The target is UPF0346 protein CEF21_13365, from Bacillaceae.

Target sequence: MKSFYHYLMKYRHPKPKDEISRFANHAYMDHSFPKYSDEYHEISDYLELNAGYMESMAVFDEAWDLYKAESNM

Starting nanobody, numbered sequentially along the chain: EVQLVESGGGLVQTGDSLRLSCAASGSDLSLYLAAWFRQAPGKQRELVARVSTSGITGYADFAKVRFTISRDTAKQTVYLQMSSLRPEDTAVYYCAVFRRGLEYWGQGTQVTVSS

Every structure and binding outcome here is a computed prediction, with no measurement behind it.

Does the nanobody bind better with proline in place of Ser52 and glutamine in place of Phe98? No, it is predicted to bind far worse. Ser52, in CDR2, hydrogen bonds to the target's Glu62, while Phe98, in CDR3, rests against the target's Asp65, Lys68 and Ala69. Proline cannot donate that bond and glutamine has no ring, but the variant finds no reliable placement, and either mutation could be responsible.

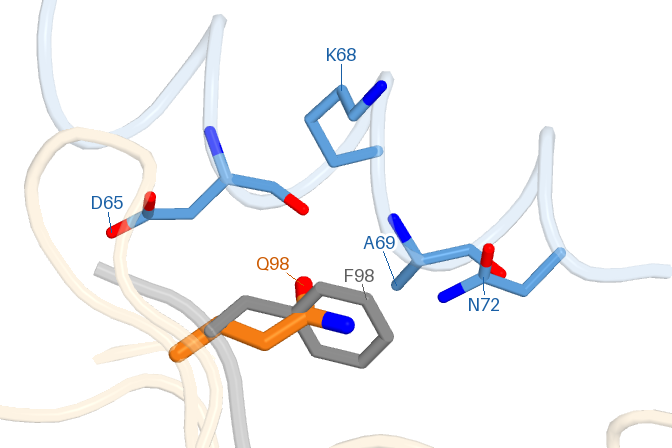
Glutamine in place of Phe98 near the target's Asp65, Lys68, Ala69 and Asn72, with the old side chain gray, the new one orange and target residues blue. In every panel, a dashed line is a polar contact in that particular model; only those that persist from model to model count as bonds in the text.

True or false: tyrosine in place of Leu33, with histidine in place of Arg99, boosts affinity. False; predicted affinity falls sharply. Leu33, in CDR1, lies against the target's Asp65 and Leu66, and Arg99, in CDR3, only grazes that aspartate. The variant cannot be docked convincingly. Tyrosine may crowd the leucine's spot, though this trial cannot separate the mutations.

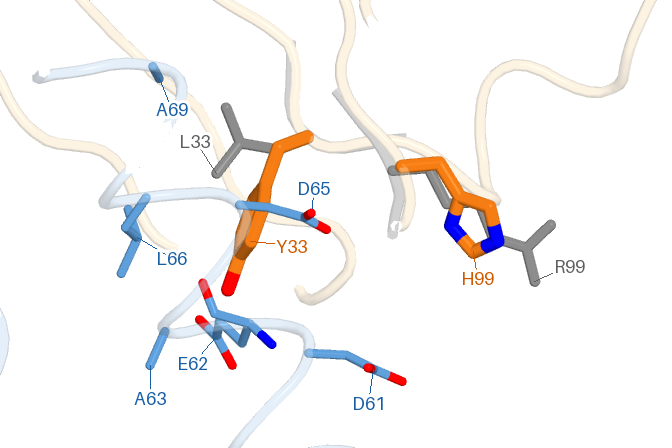
Tyrosine in place of Leu33 and histidine in place of Arg99, laid onto the earlier pose near the target's Asp61, Glu62, Asp65 and Leu66.

Is phenylalanine in place of Leu33 worth synthesizing for tighter binding? No, it is expected to bind worse. The leucine's fit against the target's Asp65 and Leu66 gives way to an uncertain complex. Phenylalanine is also hydrophobic, so its size or rigid, flat shape is the likelier problem.

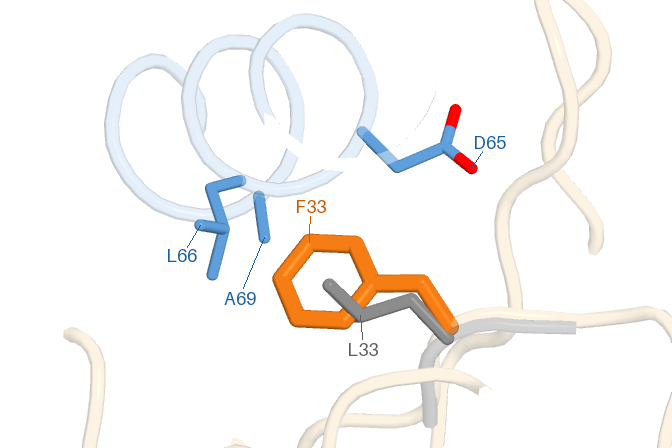
Phenylalanine in place of Leu33, laid onto the earlier pose beside the target's Asp65, Leu66 and Ala69.

Does tyrosine in place of both Ser52 and Phe98 give the target a stronger partner? No, a much weaker one, by prediction. A bulky ring replaces the serine that bonds to the target's Glu62, and a hydroxyl joins the ring facing its Asp65, Lys68 and Ala69. Either could crowd the interface, and no trustworthy pose emerges to show which.

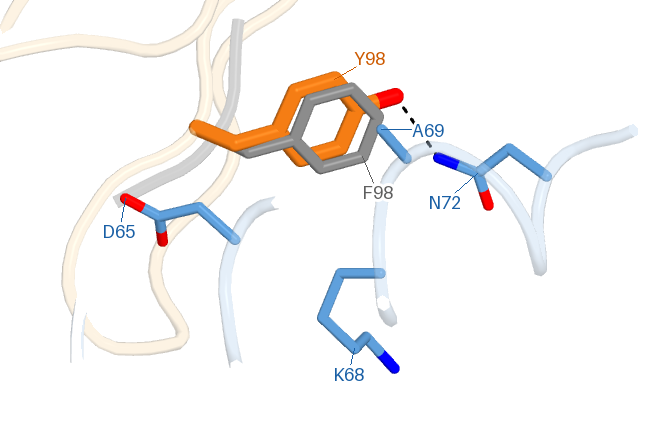
Tyrosine in place of Phe98, with the target's Asp65, Lys68, Ala69 and Asn72.

Does the nanobody bind better with serine in place of Glu103? No, modelled binding is worse. This CDR3 glutamate only brushes the target's Lys68 and Asn72, and serine keeps no steady contact. The nanobody shifts, with its Phe37 and Arg45 letting go of the target's Asn72 and its Leu33 sliding from Asp65 to Glu62. New bonds to the target's Glu70 and Asp18 apparently do not compensate.

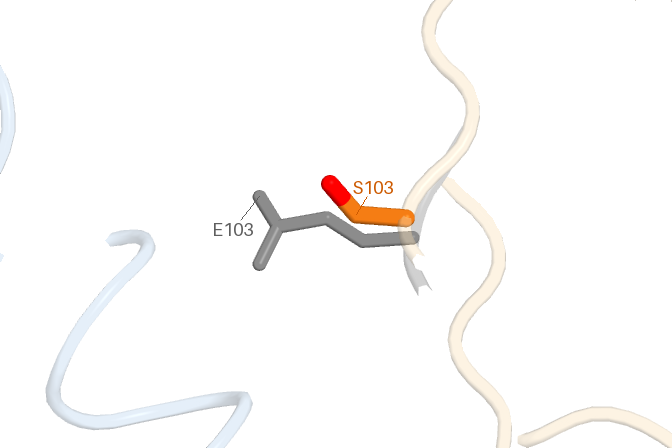
Serine in place of Glu103, with the old binder laid onto the new pose and no target residue close enough to draw.

True or false: phenylalanine in place of Glu103 raises affinity. False; computed affinity drops steeply. The light touch on the target's Lys68 and Asn72 is replaced by no dependable arrangement at all. A hydrophobic ring may be a poor match for these polar neighbors.

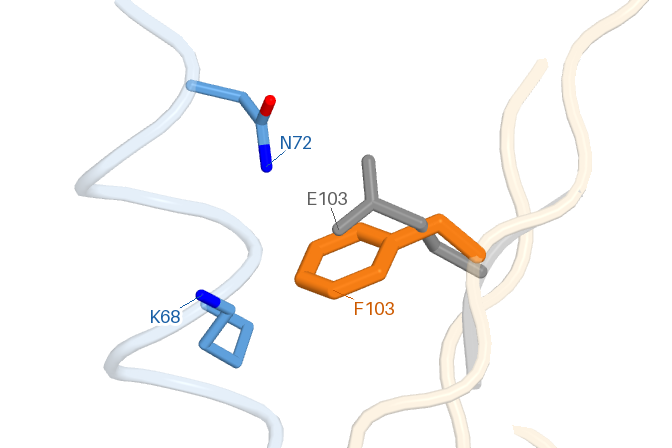
Phenylalanine in place of Glu103, laid onto the earlier pose beside the target's Lys68 and Asn72.

Is aspartate in place of Ser54 worth making? No, the prediction is weaker binding. This CDR2 serine hydrogen bonds to the target's Glu62, a job a negatively charged aspartate is poorly equipped for. The pose shifts, the nanobody's Phe37 and Arg45 lose the target's Asn72, and the aspartate ends up near the target's Glu19. Repulsion between like charges plausibly outweighs new hydrogen bonds at the target's Ala69 and Glu70.

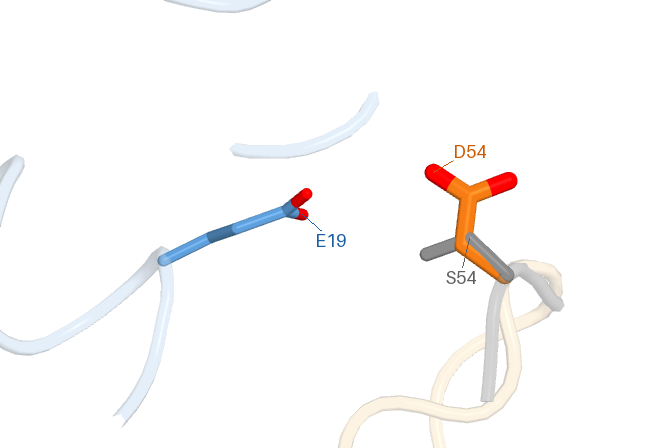
Aspartate in place of Ser54 near the target's Glu19, with the old binder laid onto the new pose.

Would leucine in place of Phe98, with aspartate in place of Glu103, make a stronger partner? No, a weaker one is predicted. Leucine still meets the target's Lys68 and Ala69 but misses Asp65, and the shorter aspartate holds no lasting contact. The framework's Arg45 and Trp105 also release the target's Asn72. The thinner interface may explain the loss, though neither mutation can be singled out.

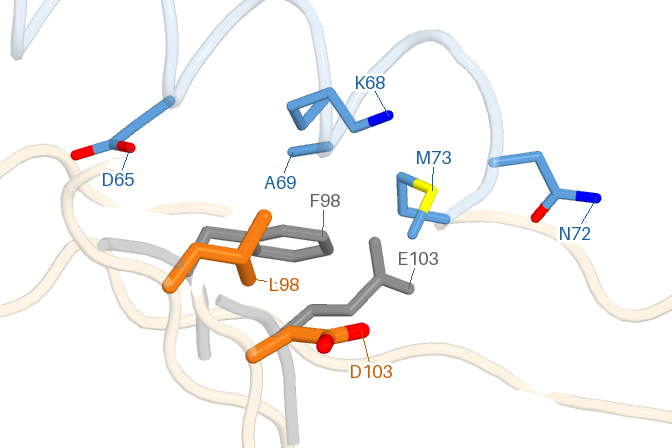
Leucine in place of Phe98 and aspartate in place of Glu103, with the target's Asp65, Lys68, Ala69, Asn72 and Met73.

Does the nanobody bind better with glutamine in place of Glu103? No, it is predicted to bind much worse, and its position on the target becomes unclear. Glutamine keeps the glutamate's size but removes its charge. Attraction to the target's Lys68 may therefore matter, although such a faint contact hardly explains so large an effect.

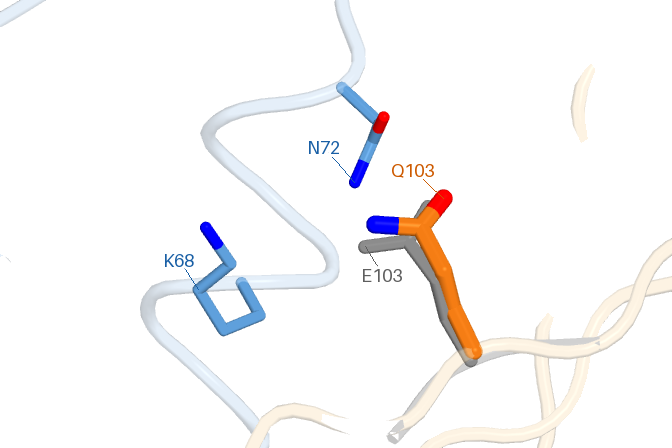
Glutamine in place of Glu103, laid onto the earlier pose beside the target's Lys68 and Asn72.

True or false: alanine in place of Arg50, with threonine in place of Ser54, improves affinity. False; expected affinity plunges. Arg50, in CDR2, leans on the target's Leu66 and forms a salt bridge with its Glu70, and alanine is too short and uncharged to stand in. Threonine keeps a hydroxyl that could serve the target's Glu62. That makes the arginine's loss the natural suspect, but no credible complex forms and neither mutation is tested alone.

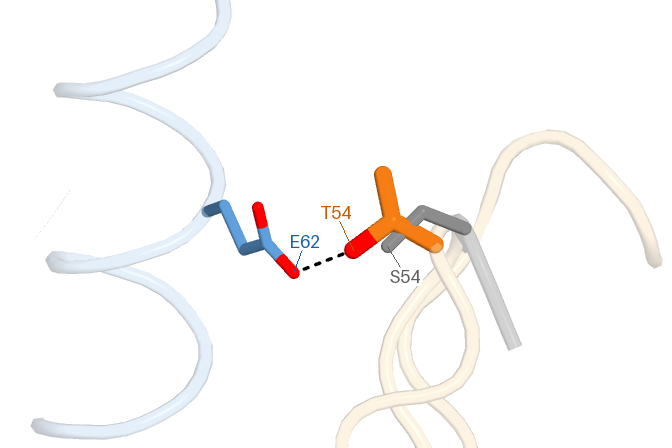
Threonine in place of Ser54, beside the target's Glu62.

Is glutamine in place of Ser52 worth synthesizing? Yes, it is predicted to bind better. Glutamine keeps the hydrogen bond to the target's Glu62 and is long enough to lie against its Leu66 too. That added packing seems to outweigh a lost hydrogen bond between the nanobody's Arg45 and the target's Asn72. The variant becomes the best design so far.

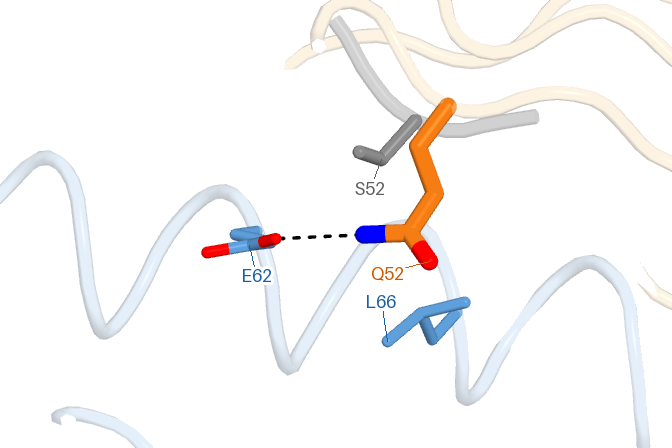
Glutamine in place of Ser52, with the target's Glu62 and Leu66.

Does proline in place of Phe98 give the target a stronger partner than the best design so far? No, a far weaker one in the model, with no settled pose. Proline removes the ring lying against the target's Asp65, Lys68 and Ala69. It also restricts the backbone and lacks an amide hydrogen, so it may distort CDR3.

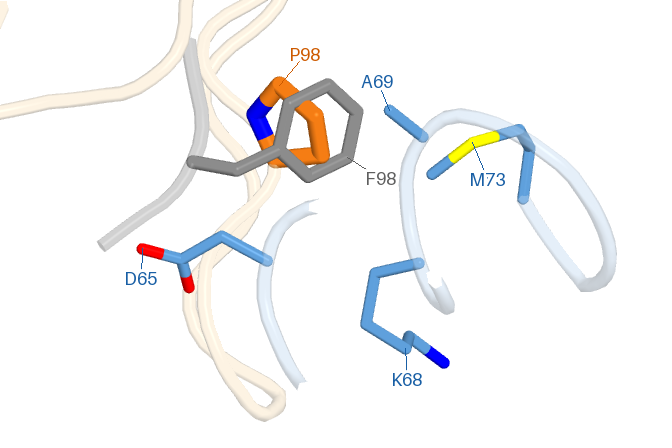
Proline in place of Phe98, laid onto the earlier pose near the target's Asp65, Lys68, Ala69 and Met73.

Does the nanobody bind better with histidine in place of Arg99 and isoleucine in place of Gly101? Yes, far better by prediction. Histidine only skims the target's Asp65, as arginine did. Glycine scarcely reached the target's Tyr40, Trp64 and Asp65, whereas isoleucine sets a hydrophobic side chain against the Tyr40 ring, an appealing explanation that this pairing cannot prove.

Elsewhere, the nanobody's Arg45 gains hydrogen bonds to the target's Asn72, and its Leu47 moves from Glu70 to Met73. Its Arg50 loses the salt bridge to Glu70, and its Gln52 the bond to Glu62. Both CDR3 mutations join Gln52 in the best design so far.

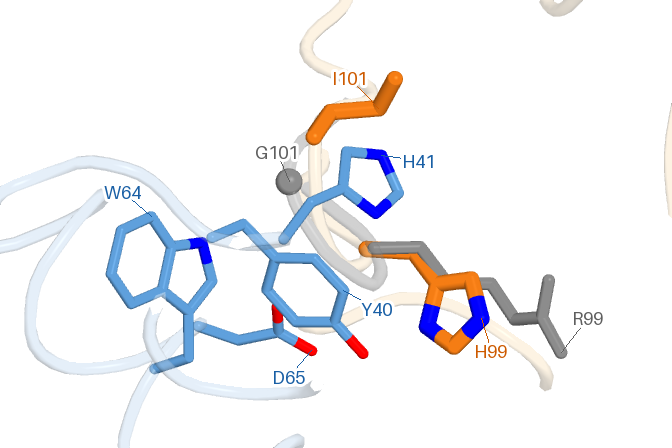
Isoleucine in place of Gly101 and histidine in place of Arg99, with the target's Tyr40, His41, Trp64 and Asp65.

True or false: phenylalanine in place of Ile101 lifts affinity. False; predicted affinity is much lower. The ring keeps contact with the target's Tyr40 and reaches its His41, while the nanobody's Gln52 and Thr53 gain hydrogen bonds to the target's Glu62. These contacts do not explain the drop, a reminder that a busier interface need not be a better one.

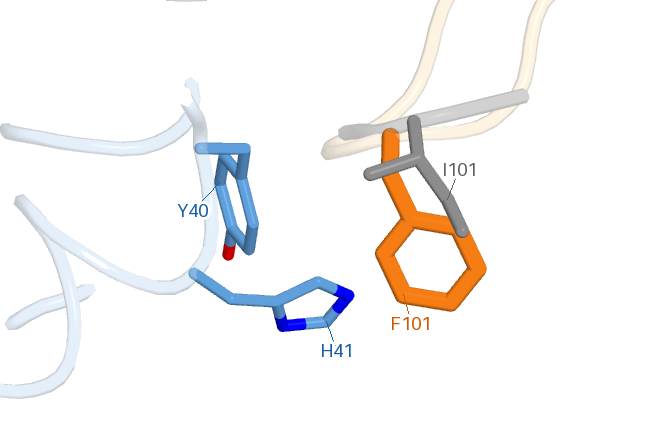
Phenylalanine in place of Ile101, with the target's Tyr40 and His41.

Is a variant with arginine in place of Phe98 and lysine in place of Glu103 worth making? No, it is expected to bind far worse. The phenylalanine now rests on the target's Lys68 and Ala69, and the glutamate lightly touches Lys68 and Asn72. Both replacements bring positive charge toward that lysine, so repulsion may be why no convincing complex appears.

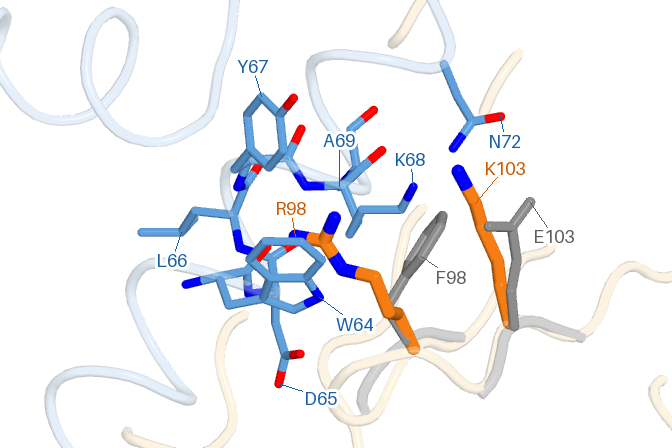
Arginine in place of Phe98 and lysine in place of Glu103, laid onto the earlier pose near the target's Asp65, Lys68, Ala69 and Asn72.

Does asparagine in place of Phe98 make a stronger partner? Yes, a stronger one is predicted. Where the ring lay against the target's Lys68 and Ala69, the small amide hydrogen bonds to the backbone of its Asp65 and touches its Met73. The nanobody's Leu33 gains the target's Ala69 and its Phe37 gains Met73, while its Leu47 leaves Met73, its Trp105 leaves Asn72, and its Arg45 now bonds to Asn72 through the backbone. A compact, polar residue may let the surfaces settle together more closely. Asn98 is carried forward.

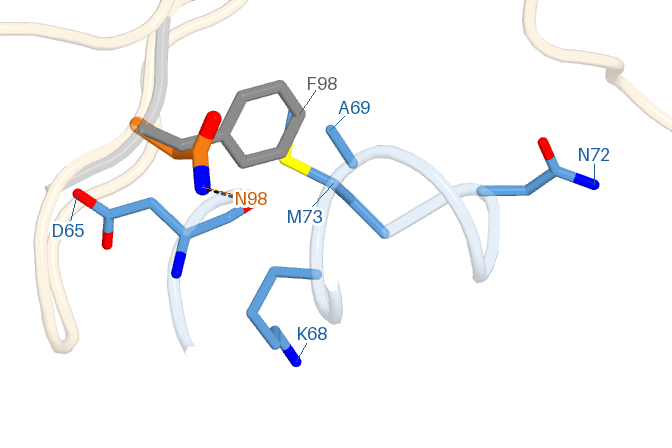
Asparagine in place of Phe98, with the target's Asp65, Lys68, Ala69, Asn72 and Met73.

Does the nanobody bind better with asparagine in place of His99? No, computed binding is far worse. In the best design so far, histidine sits against the target's Asp61 and hydrogen bonds to its Asp65. Asparagine can donate hydrogen bonds too, but perhaps lacks the reach and shape to do both jobs, and the variant has no reliable pose.

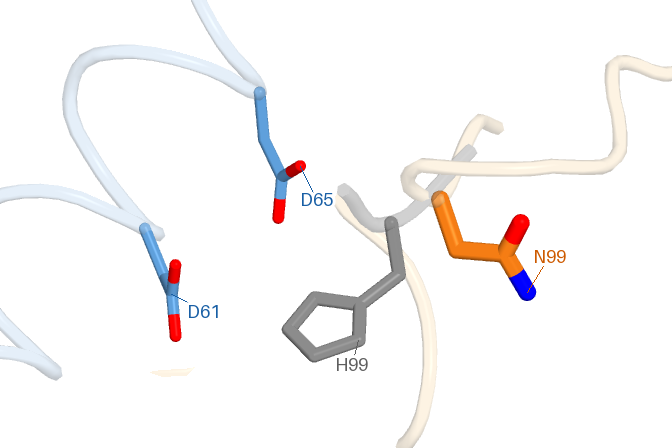
Asparagine in place of His99, with the target's Asp61 and Asp65.

True or false: arginine in place of Asn98 increases affinity. False; modelled affinity falls a long way, and the docking becomes uncertain. Asparagine fits between the target's Asp65 backbone and Met73. Arginine is probably too long for that space, and it brings positive charge near the target's Lys68.

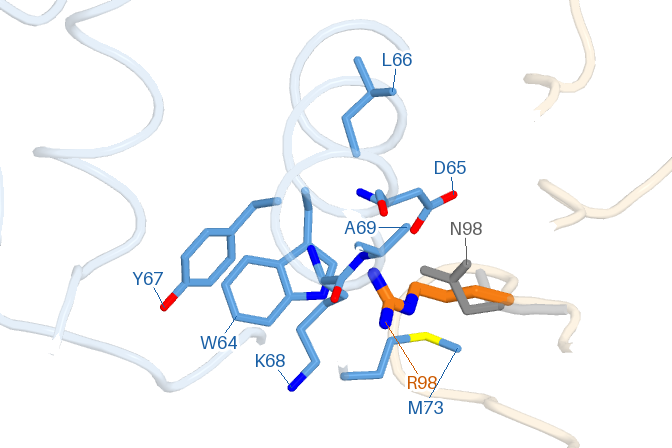
Arginine in place of Asn98, laid onto the earlier pose near the target's Asp65, Lys68, Ala69 and Met73.

Is phenylalanine in place of Leu33, with threonine in place of Glu103, worth synthesizing? No, much weaker binding is predicted. The leucine now nestles against the target's Asp65, Leu66 and Ala69, and the glutamate against its Met73. The variant cannot be placed with confidence. Crowding at position 33 would fit the earlier phenylalanine result, but the shorter threonine may contribute too.

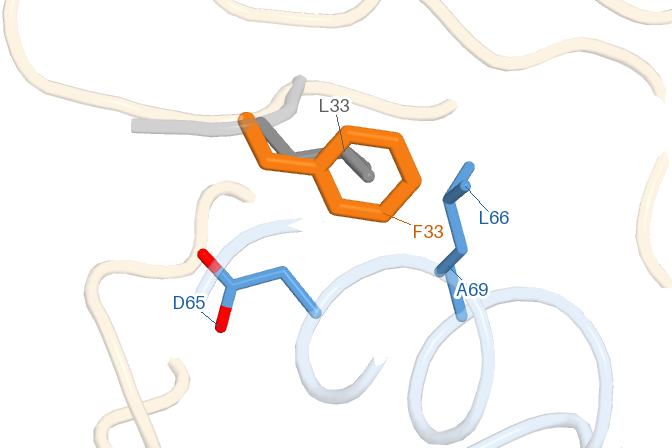
Phenylalanine in place of Leu33, laid onto the earlier pose beside the target's Asp65, Leu66 and Ala69.

The best design overall carries glutamine in place of Ser52, asparagine in place of Phe98, histidine in place of Arg99 and isoleucine in place of Gly101. It is predicted to bind far better than the starting nanobody, with a confidently modelled interface.

Final sequence: EVQLVESGGGLVQTGDSLRLSCAASGSDLSLYLAAWFRQAPGKQRELVARVQTSGITGYADFAKVRFTISRDTAKQTVYLQMSSLRPEDTAVYYCAVNHRILEYWGQGTQVTVSS

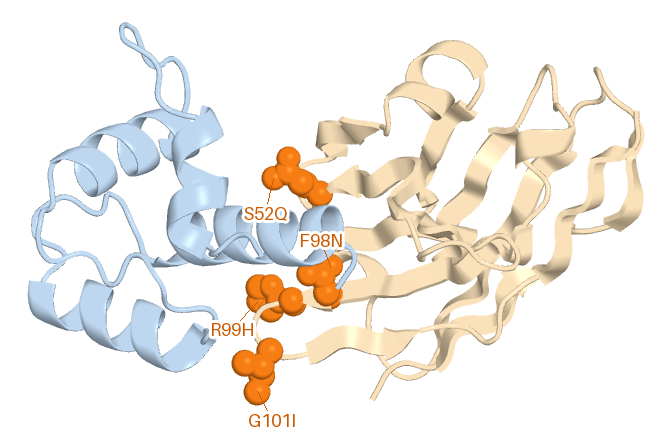
The whole final complex, with the target pale blue, the nanobody pale orange and the side chains that differ from the start as orange spheres.

The predictions favor a binder that follows the target's acidic helix from Asp61 to Glu70 and holds on at both ends. At one end, the nanobody's Arg100 forms a salt bridge with the target's Asp61 and hydrogen bonds to its Tyr40, Trp64 and Asp65, while a branched, hydrophobic Ile101 covers Tyr40. In the middle, the target's Asp65 takes hydrogen bonds from a compact Asn98 and from His99, and its Leu66 is covered by the nanobody's Leu33, Gln52 and Arg50, which also regains its salt bridge to the target's Glu70. At the other end, framework residues Phe37, Arg45, Leu47 and Trp105 gather around the target's Asn72 and Met73, with Glu103 alongside.

The predictions disfavor aromatic rings at nanobody positions 33 and 101, proline or arginine at 98, asparagine at 99, and a negative charge at 54. They also favor keeping Glu103, since every variant that replaces it fares worse, however modest its contacts look.